Biochemist: The target is an XRE family transcriptional regulator from Actinomycetes.

Target sequence: MSSEKKTQTMKPATAAQKLGILLEAAPEEFQNSAISRTDLAELEENPPAWLVDLRANGPHPKQVVAAKLGVSISGLARGEMTESLTTAEISALLQQPPAWLVTERATQHEVREEQIRVKDRDAERARKAAHVARQAAQIEGKPVKEKPRGKNRR

Starting binder: QRRRFDEESEEDFELARRLFGEDAFEFLERRLGERGARRLMVRLINDDRAARRFQRFFLENAWEDDQ

Here is the predicted structure of the unmutated complex.
Amino acid sequence: MSSEKKTQTMKPATAAQKLGILLEAAPEEFQNSAISRTDLAELEENPPAWLVDLRANGPHPKQVVAAKLGVSISGLARGEMTESLTTAEISALLQQPPAWLVTERATQHEVREEQIRVKDRDAERARKAAHVARQAAQIEGKPVKEKPRGKNRR
Amino acid sequence: QRRRFDEESEEDFELARRLFGEDAFEFLERRLGERGARRLMVRLINDDRAARRFQRFFLENAWEDDQ
């Protein structure tokens, strides 16, 4: 005999990551309480001014810093860039990039180009597979007990 | 430049913990135990694809029942 459903919450530090903000820069009330699914959804749908400001100006969490610098998390680790940065600090780094950042941006560019090539090849195979399946479906309208066509195997 | 697991793993683990966050480590520790969580955290800073998959999985599964 139970009439209540469980409420799920997320720890403040994790909720901050999900929102794309640095926990330490958020209001004290946000930092100190686990957040329900409903309250987190409300923040995302109707972001208050403090959330809008943090998302725009930082200081940013590492995942956002990596994205804005054009590097991976592994790239941040290799450059030992573990500090939170504001948008202005990120812009300054991009204007005068240290050697590790130049290297990591170039590496990430090559990875992205390779992923595009692989994605194009996979899409071509999927398109060919869908074409073959569509042709097979059209053949299914043929009379019952007809043998499979061998010409489609090559 | 292959380093011994225990010493370099500790430095790499501390770096990984700063980059991925304490909550991510606790999430893994609950599921894999301390040694498994440490090992995976170090791997994540060396494997970008695994790191992105883990981050997505962690954020999708970090909800806890409120008892």

Structural biologist: Every structure here, and every verdict on binding, comes from computed prediction rather than measurement.

Biochemist: What happens with F20W in the binder's first helix, plus W63V and E64A in its C-terminal tail?

Structural biologist: That variant ranks far worse than the start. Originally F20 rests against the target's I73, W63 lies across target residues Q8, T9, M10, S36, R37 and L40, and E64 pairs its backbone with the target's T9. The variant has no reliable pose. Valine probably cannot cover the surface that tryptophan does, though any of the substitutions could contribute.

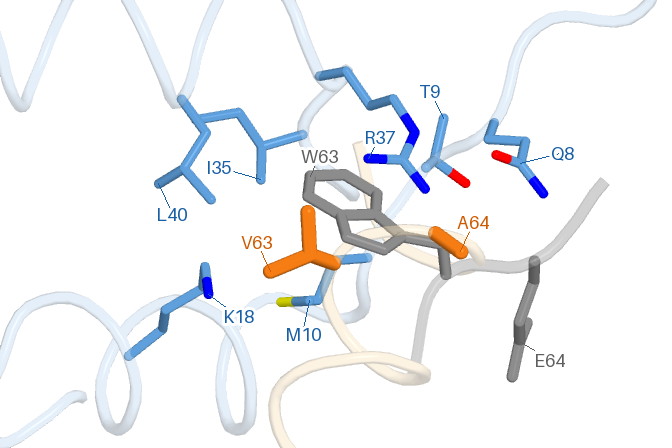
W63V and E64A on the earlier design's pose near target residues T9, M10, R37 and L40, with old side chains gray, new ones orange and target residues blue. Here and below, any dashes link polar atoms that lie close in one sampled model; only those that persist from model to model count as bonds in the text.

Biochemist: How about R30Y in helix 2, F58A in helix 4 and D66A in the tail?

Structural biologist: Far worse as well, and the model cannot place the binder with confidence. Tyrosine would remove a positive charge near the target's K11, which sounds helpful. But F58 packs against the target's T14, and D66 against its T7, with a backbone hydrogen bond too. The alanines may give up too much of that packing.

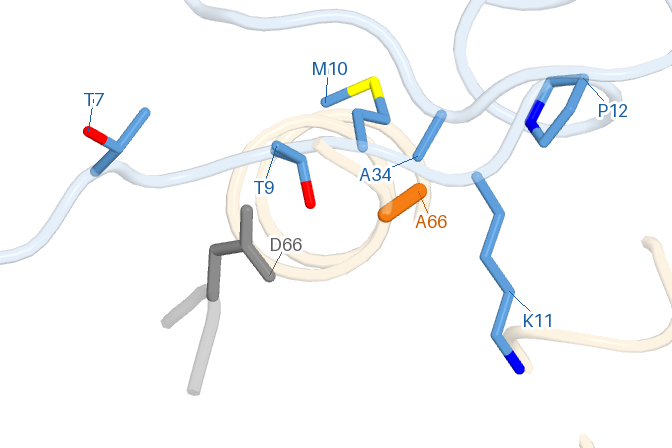
D66A laid onto the earlier design's pose, near target residues T7, T9 and M10.

Biochemist: And D23A in helix 2, with R52K and L59R in helix 4?

Structural biologist: It ranks worse. D23 hydrogen bonds to both the side chain and backbone of the target's T14 and leans on K11, whereas alanine only packs against A13. L59 lies against the target's K18, but arginine finds no lasting partner, perhaps because the charges repel. K52 merely grazes the target's Q108. Elsewhere, the binder's F58 gains packing on Q17, and its L19 loses a backbone hydrogen bond to Q63.

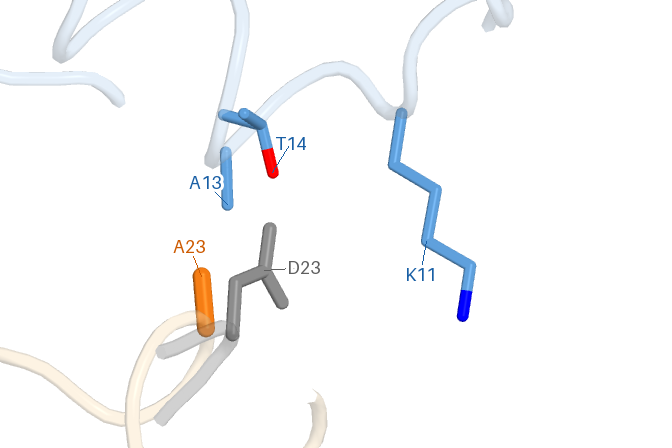
D23A beside target residues K11, A13 and T14.

Biochemist: What about D23L, paired with D47S in the loop before helix 4?

Structural biologist: This one also ranks worse than the start, with an uncertain pose. D47 has no stable contact to lose, so I suspect position 23. Leucine is roughly the shape of aspartate, but its side chain cannot accept hydrogen bonds from the target's T14.

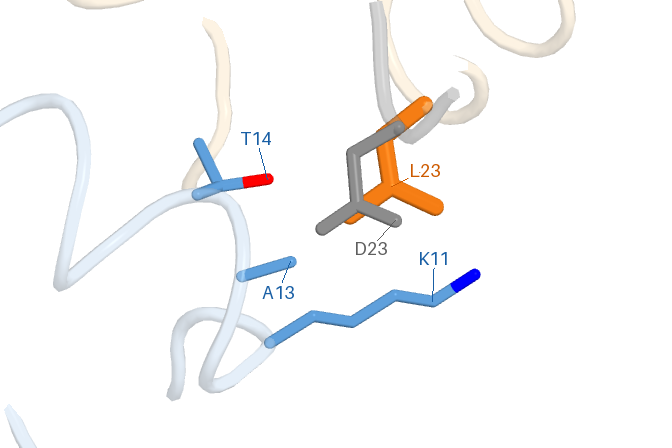
D23L with target residues K11, A13 and T14.

Biochemist: Suppose we take L19H in helix 1, Q55Y in helix 4 and A62T just beyond it.

Structural biologist: The ranking is far worse, and no dependable pose emerges. L19 nestles among the target's K62, I73, L76, A77 and T82, a largely nonpolar patch that probably suits a polar histidine ring poorly. The variant also replaces Q55, which hydrogen bonds to the target's Q17, and A62, which only brushes the target, so L19H is a suspect rather than an isolated cause.

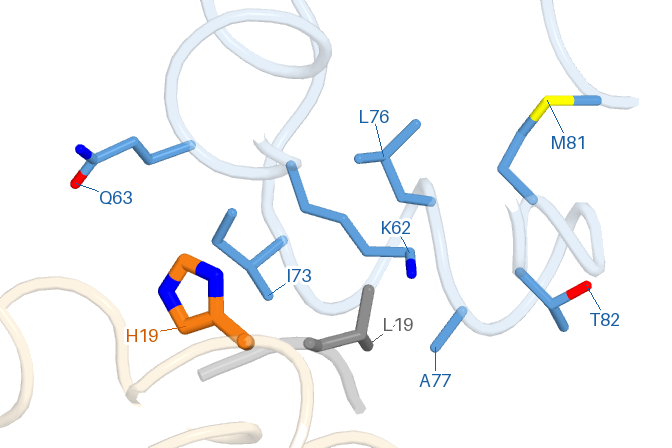
L19H among target residues K62, I73, L76, A77 and T82.

Biochemist: Where does L15Y in helix 1, combined with D23M and W63L, land?

Structural biologist: It ranks far worse. L15 sits against the target's A77, where tyrosine may be too bulky. Methionine lacks the carboxylate that D23 offers the target's T14, and leucine lacks the broad, flat ring of W63. With no trustworthy pose, I cannot say which matters most.

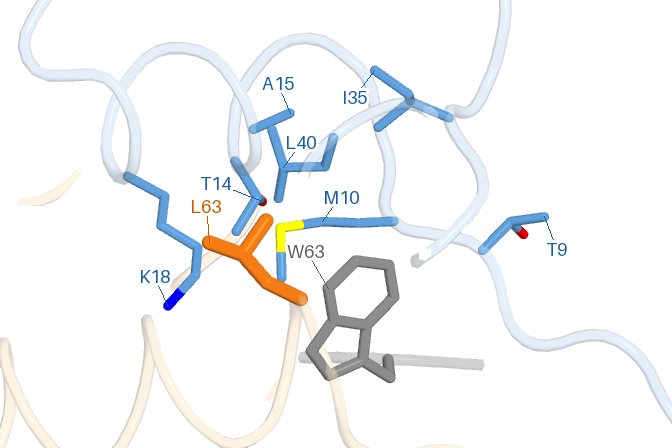
W63L placed on the earlier design's pose, near target residues T9, M10 and L40.

Biochemist: Then L44A in helix 3, with A62E and E64A?

Structural biologist: Far worse again, with no convincing placement, and the old contacts explain little. L44 only skims the target's S74, and A62 its T9, M10 and T14. E64 bonds to T9 through its backbone, which alanine could also do. The starting design remains the working design.

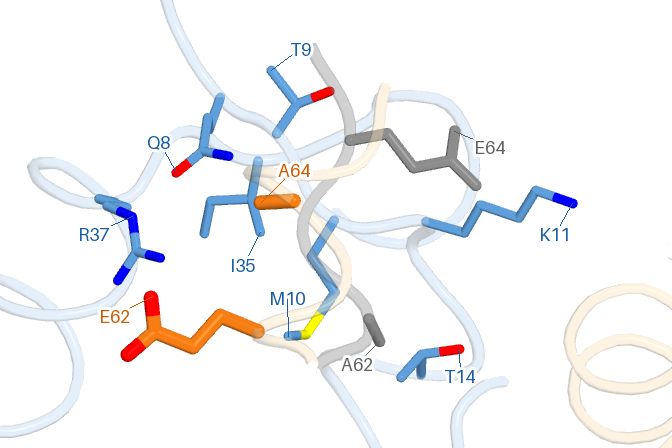
E64A and A62E on the earlier design's pose, near target residues T9, M10 and T14.

Biochemist: What do R18L in helix 1 and D65E in the tail do?

Structural biologist: Together they rank far better, and this becomes the working design. R18 gives up a hydrogen bond to the target's T82, and leucine just brushes K62. D65 gives up a salt bridge with the target's K6 and a hydrogen bond to Q8, while glutamate only grazes K6, T7 and Q8. Those contacts don't explain the gain. Leucine favors helices and removes a positive charge near the target's K62, which might help, but neither substitution appears alone.

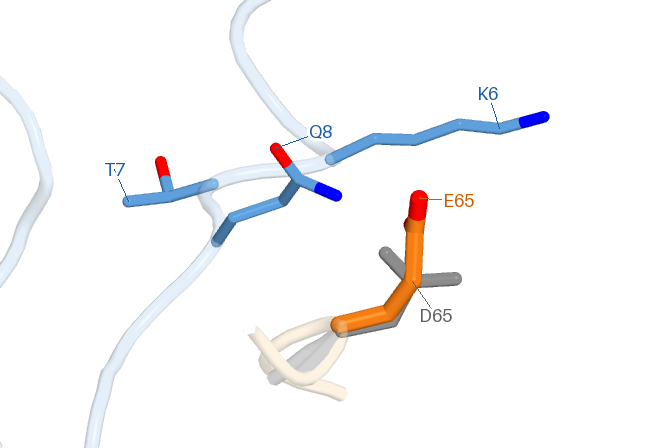
D65E alongside target residues K6, T7 and Q8.

Biochemist: From there, how does F5M in the N-terminal loop fare with W63Y?

Structural biologist: It ranks far worse than the working design. F5 packs against the target's A77 and R78, and methionine keeps no consistent contact. Tyrosine at 63 still lies on the target's Q8, T9, M10 and R37, but no longer on S36 or L40. Both sites may need the broad surface of their original rings.

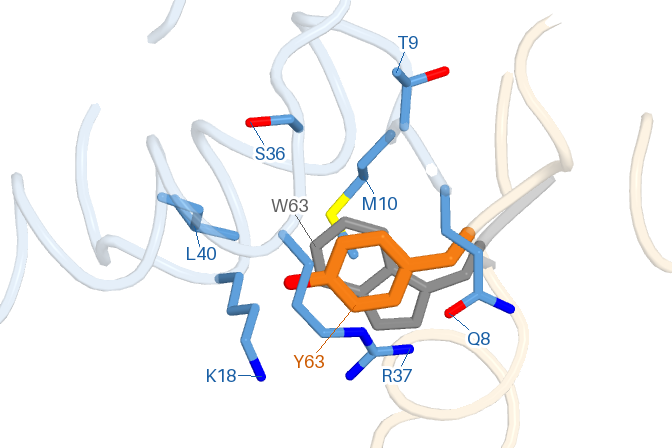
W63Y with target residues Q8, T9, M10, S36, R37 and L40.

Biochemist: And F5W, together with E26V in helix 2 and D47E?

Structural biologist: That combination comes out far worse, without a credible pose. Tryptophan may not fit where F5 meets the target's A77 and R78. Valine cannot form the salt bridge that E26 makes with the target's K11, and it is a poorer helix former. D47 has only a glancing contact with the target's S74, making it a less obvious cause.

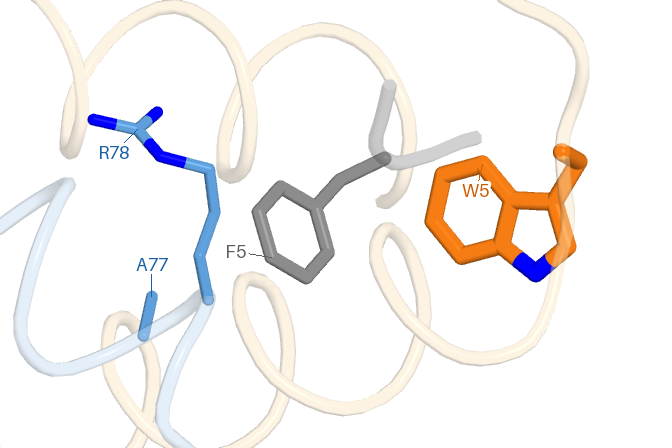
F5W laid onto the earlier design's pose, beside target residues A77 and R78.

Biochemist: How about R3Q near the N terminus, I45R in helix 3 and D48V in helix 4?

Structural biologist: The variant ranks far worse. In the working design, I45 packs on the target's A77 and makes a backbone hydrogen bond to S74, D48 hydrogen bonds to the target's S72 and S74, and R3 brushes its R78. None of the replacements holds a contact. A charge replaces a nonpolar group, and a nonpolar group replaces a hydrogen bond acceptor, so both are plausibly mismatched.

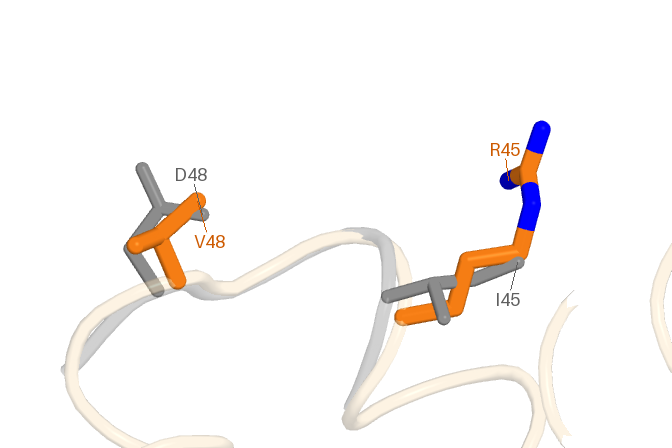
D48V and I45R with the old binder laid onto the new pose, where no target residue is near enough to be drawn.

Biochemist: What comes of D48H, W63T and E64S?

Structural biologist: A far worse ranking, and the binder's position is unresolved. Histidine may not reproduce the geometry of D48's carboxylate against the target's S72 and S74, and threonine is much smaller than W63. Serine could in principle retain E64's backbone bond to the target's T9, but perhaps not once the neighboring tryptophan is gone.

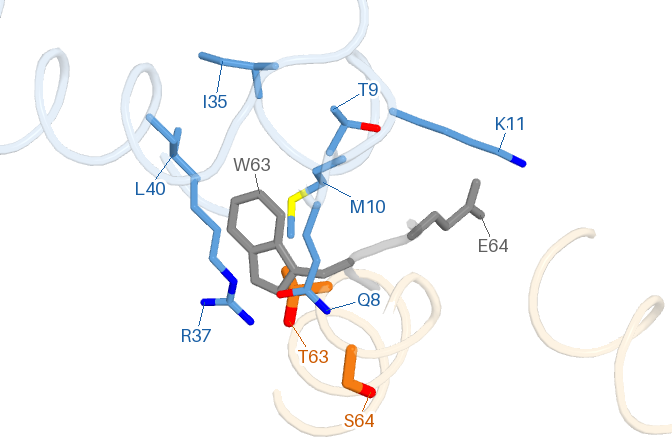
W63T and E64S on the earlier design's pose, near target residues Q8, T9, M10, R37 and L40.

Biochemist: What about D23E, with E34R in helix 3?

Structural biologist: It ranks worse. Glutamate keeps the charge, yet loses the hydrogen bonds to the target's T14 and packs against A13 instead. Position 34 stays clear of the target in both forms, although its charge reversal could act indirectly. Taken with the alanine, leucine and methionine variants, this suggests that position 23 needs a carboxylate at aspartate's shorter reach.

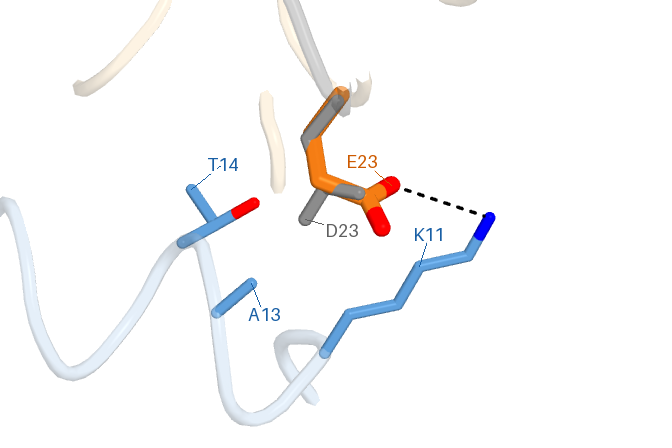
D23E next to target residues K11, A13 and T14.

Biochemist: And L59Y, A62W and E64L, running from helix 4 into the tail?

Structural biologist: They rank far worse. Tyrosine trades L59's contact with the target's K18 for T14 and Q17, and tryptophan settles on its K11, A13 and T14, which alanine at most brushed. Meanwhile position 64 loses its backbone bond to the target's T9, the binder's F58 leaves T14, and W63 leaves S36. The new rings seem to displace existing contacts, so extra packing need not mean a better fit.

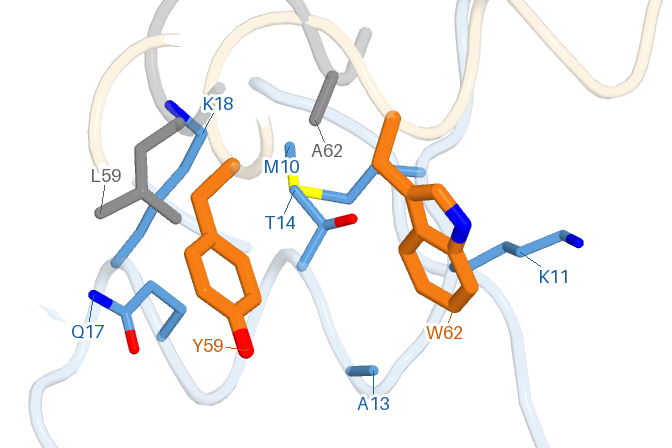
L59Y and A62W near target residues K11, A13, T14, Q17 and K18.

Biochemist: How do E8D in the N-terminal loop, F20L, and F57W in helix 4 compare?

Structural biologist: That variant ranks better and takes over as the working design, keeping R18L and D65E. F20 packs on the target's I73, while leucine only lightly touches Q17, Q63 and I73. Positions 8 and 57 have no lasting target contact before or after. The contacts offer no clear reason; an effect on the binder's own fold is possible, and no single substitution can take the credit.

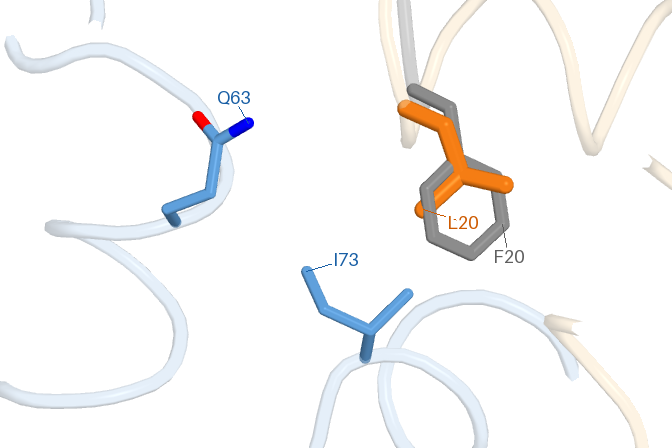
F20L beside target residues Q63 and I73.

Biochemist: What happens with R3F, E26L and E64Q?

Structural biologist: The result ranks worse. In this working design, R3 packs on the target's R78 and forms a salt bridge with E80; phenylalanine keeps only the packing. Leucine loses E26's salt bridge with the target's K11. Glutamine at 64 preserves the backbone bond to the target's T9, so the lost charge pairs are the likelier explanation.

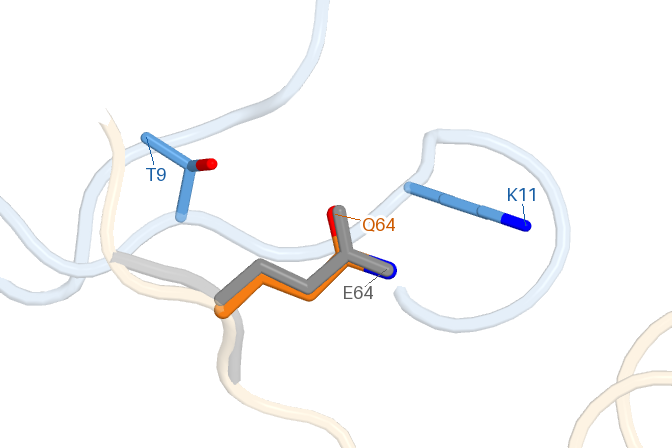
E64Q near target residues T9 and K11.

Biochemist: And L20W, Q55F and W63S?

Structural biologist: Worse than the working design. W20 packs on the target's I73 and F55 on its Q63, where the previous residues only grazed. Serine at 63 touches the target's M10 and hydrogen bonds to R37, but abandons the rest of tryptophan's patch. The binder's L19, F58 and L59 also lose their packing on K62, T14 and K18, respectively. Those losses apparently outweigh the gains.

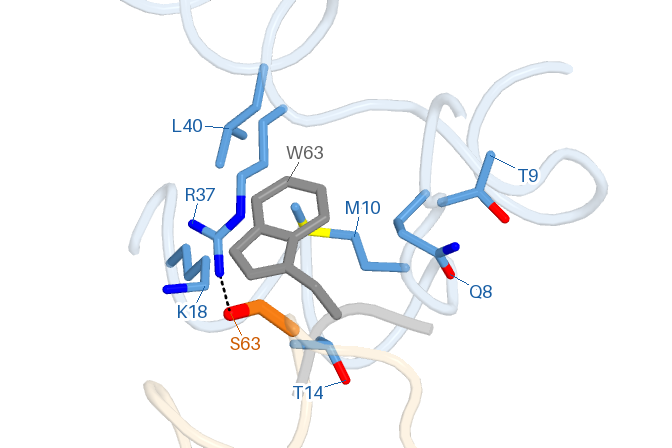
W63S with target residues Q8, T9, M10, R37 and L40.

Biochemist: Which design is best overall?

Structural biologist: The one carrying E8D, R18L, F20L, F57W and D65E. It ranks far better than the start, and its interface is predicted with confidence.

Its sequence is: QRRRFDEDSEEDFELARLLLGEDAFEFLERRLGERGARRLMVRLINDDRAARRFQRWFLENAWEEDQ

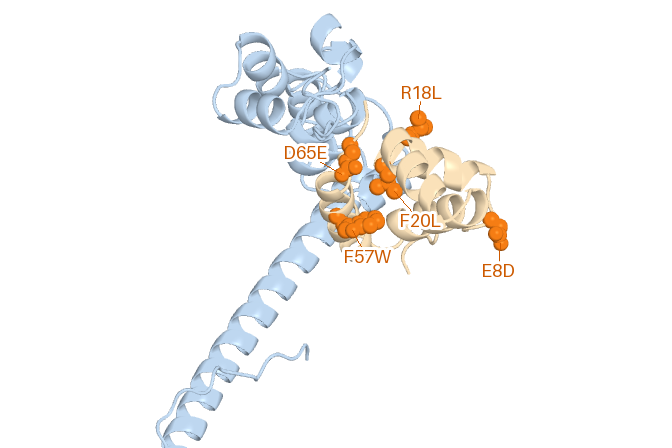
The whole final complex, with the target pale blue, the binder pale orange and side chains that differ from the start as orange spheres.

Biochemist: So what does this target want from a binder?

Structural biologist: The predictions favor nonpolar side chains around the target's A77, supplied by the binder's F5, L15, L19 and I45, with L18 against the target's T82. They favor tryptophan at 63, spanning the target's Q8 to M10, S36, R37 and L40, beside a backbone bond from 64 to T9. The binder's F58 and L59 cover T14 and K18.

For polar contacts, they favor aspartate at 23 for the target's T14 and at 48 for its S72 and S74. Opposite charges pair up too: the binder's E26 and E60 with the target's K11 and K18, and its R2 and R3 with the target's E104 and E80.

They disfavor shrinking W63, replacing either aspartate, removing the salt bridges at 3 and 26, putting polar groups at 19 or 45, and crowding 59 and 62 with rings. Since the substitutions always come in groups, these preferences are inferences, best supported at 23 and 63, where every variant carrying a replacement ranks worse.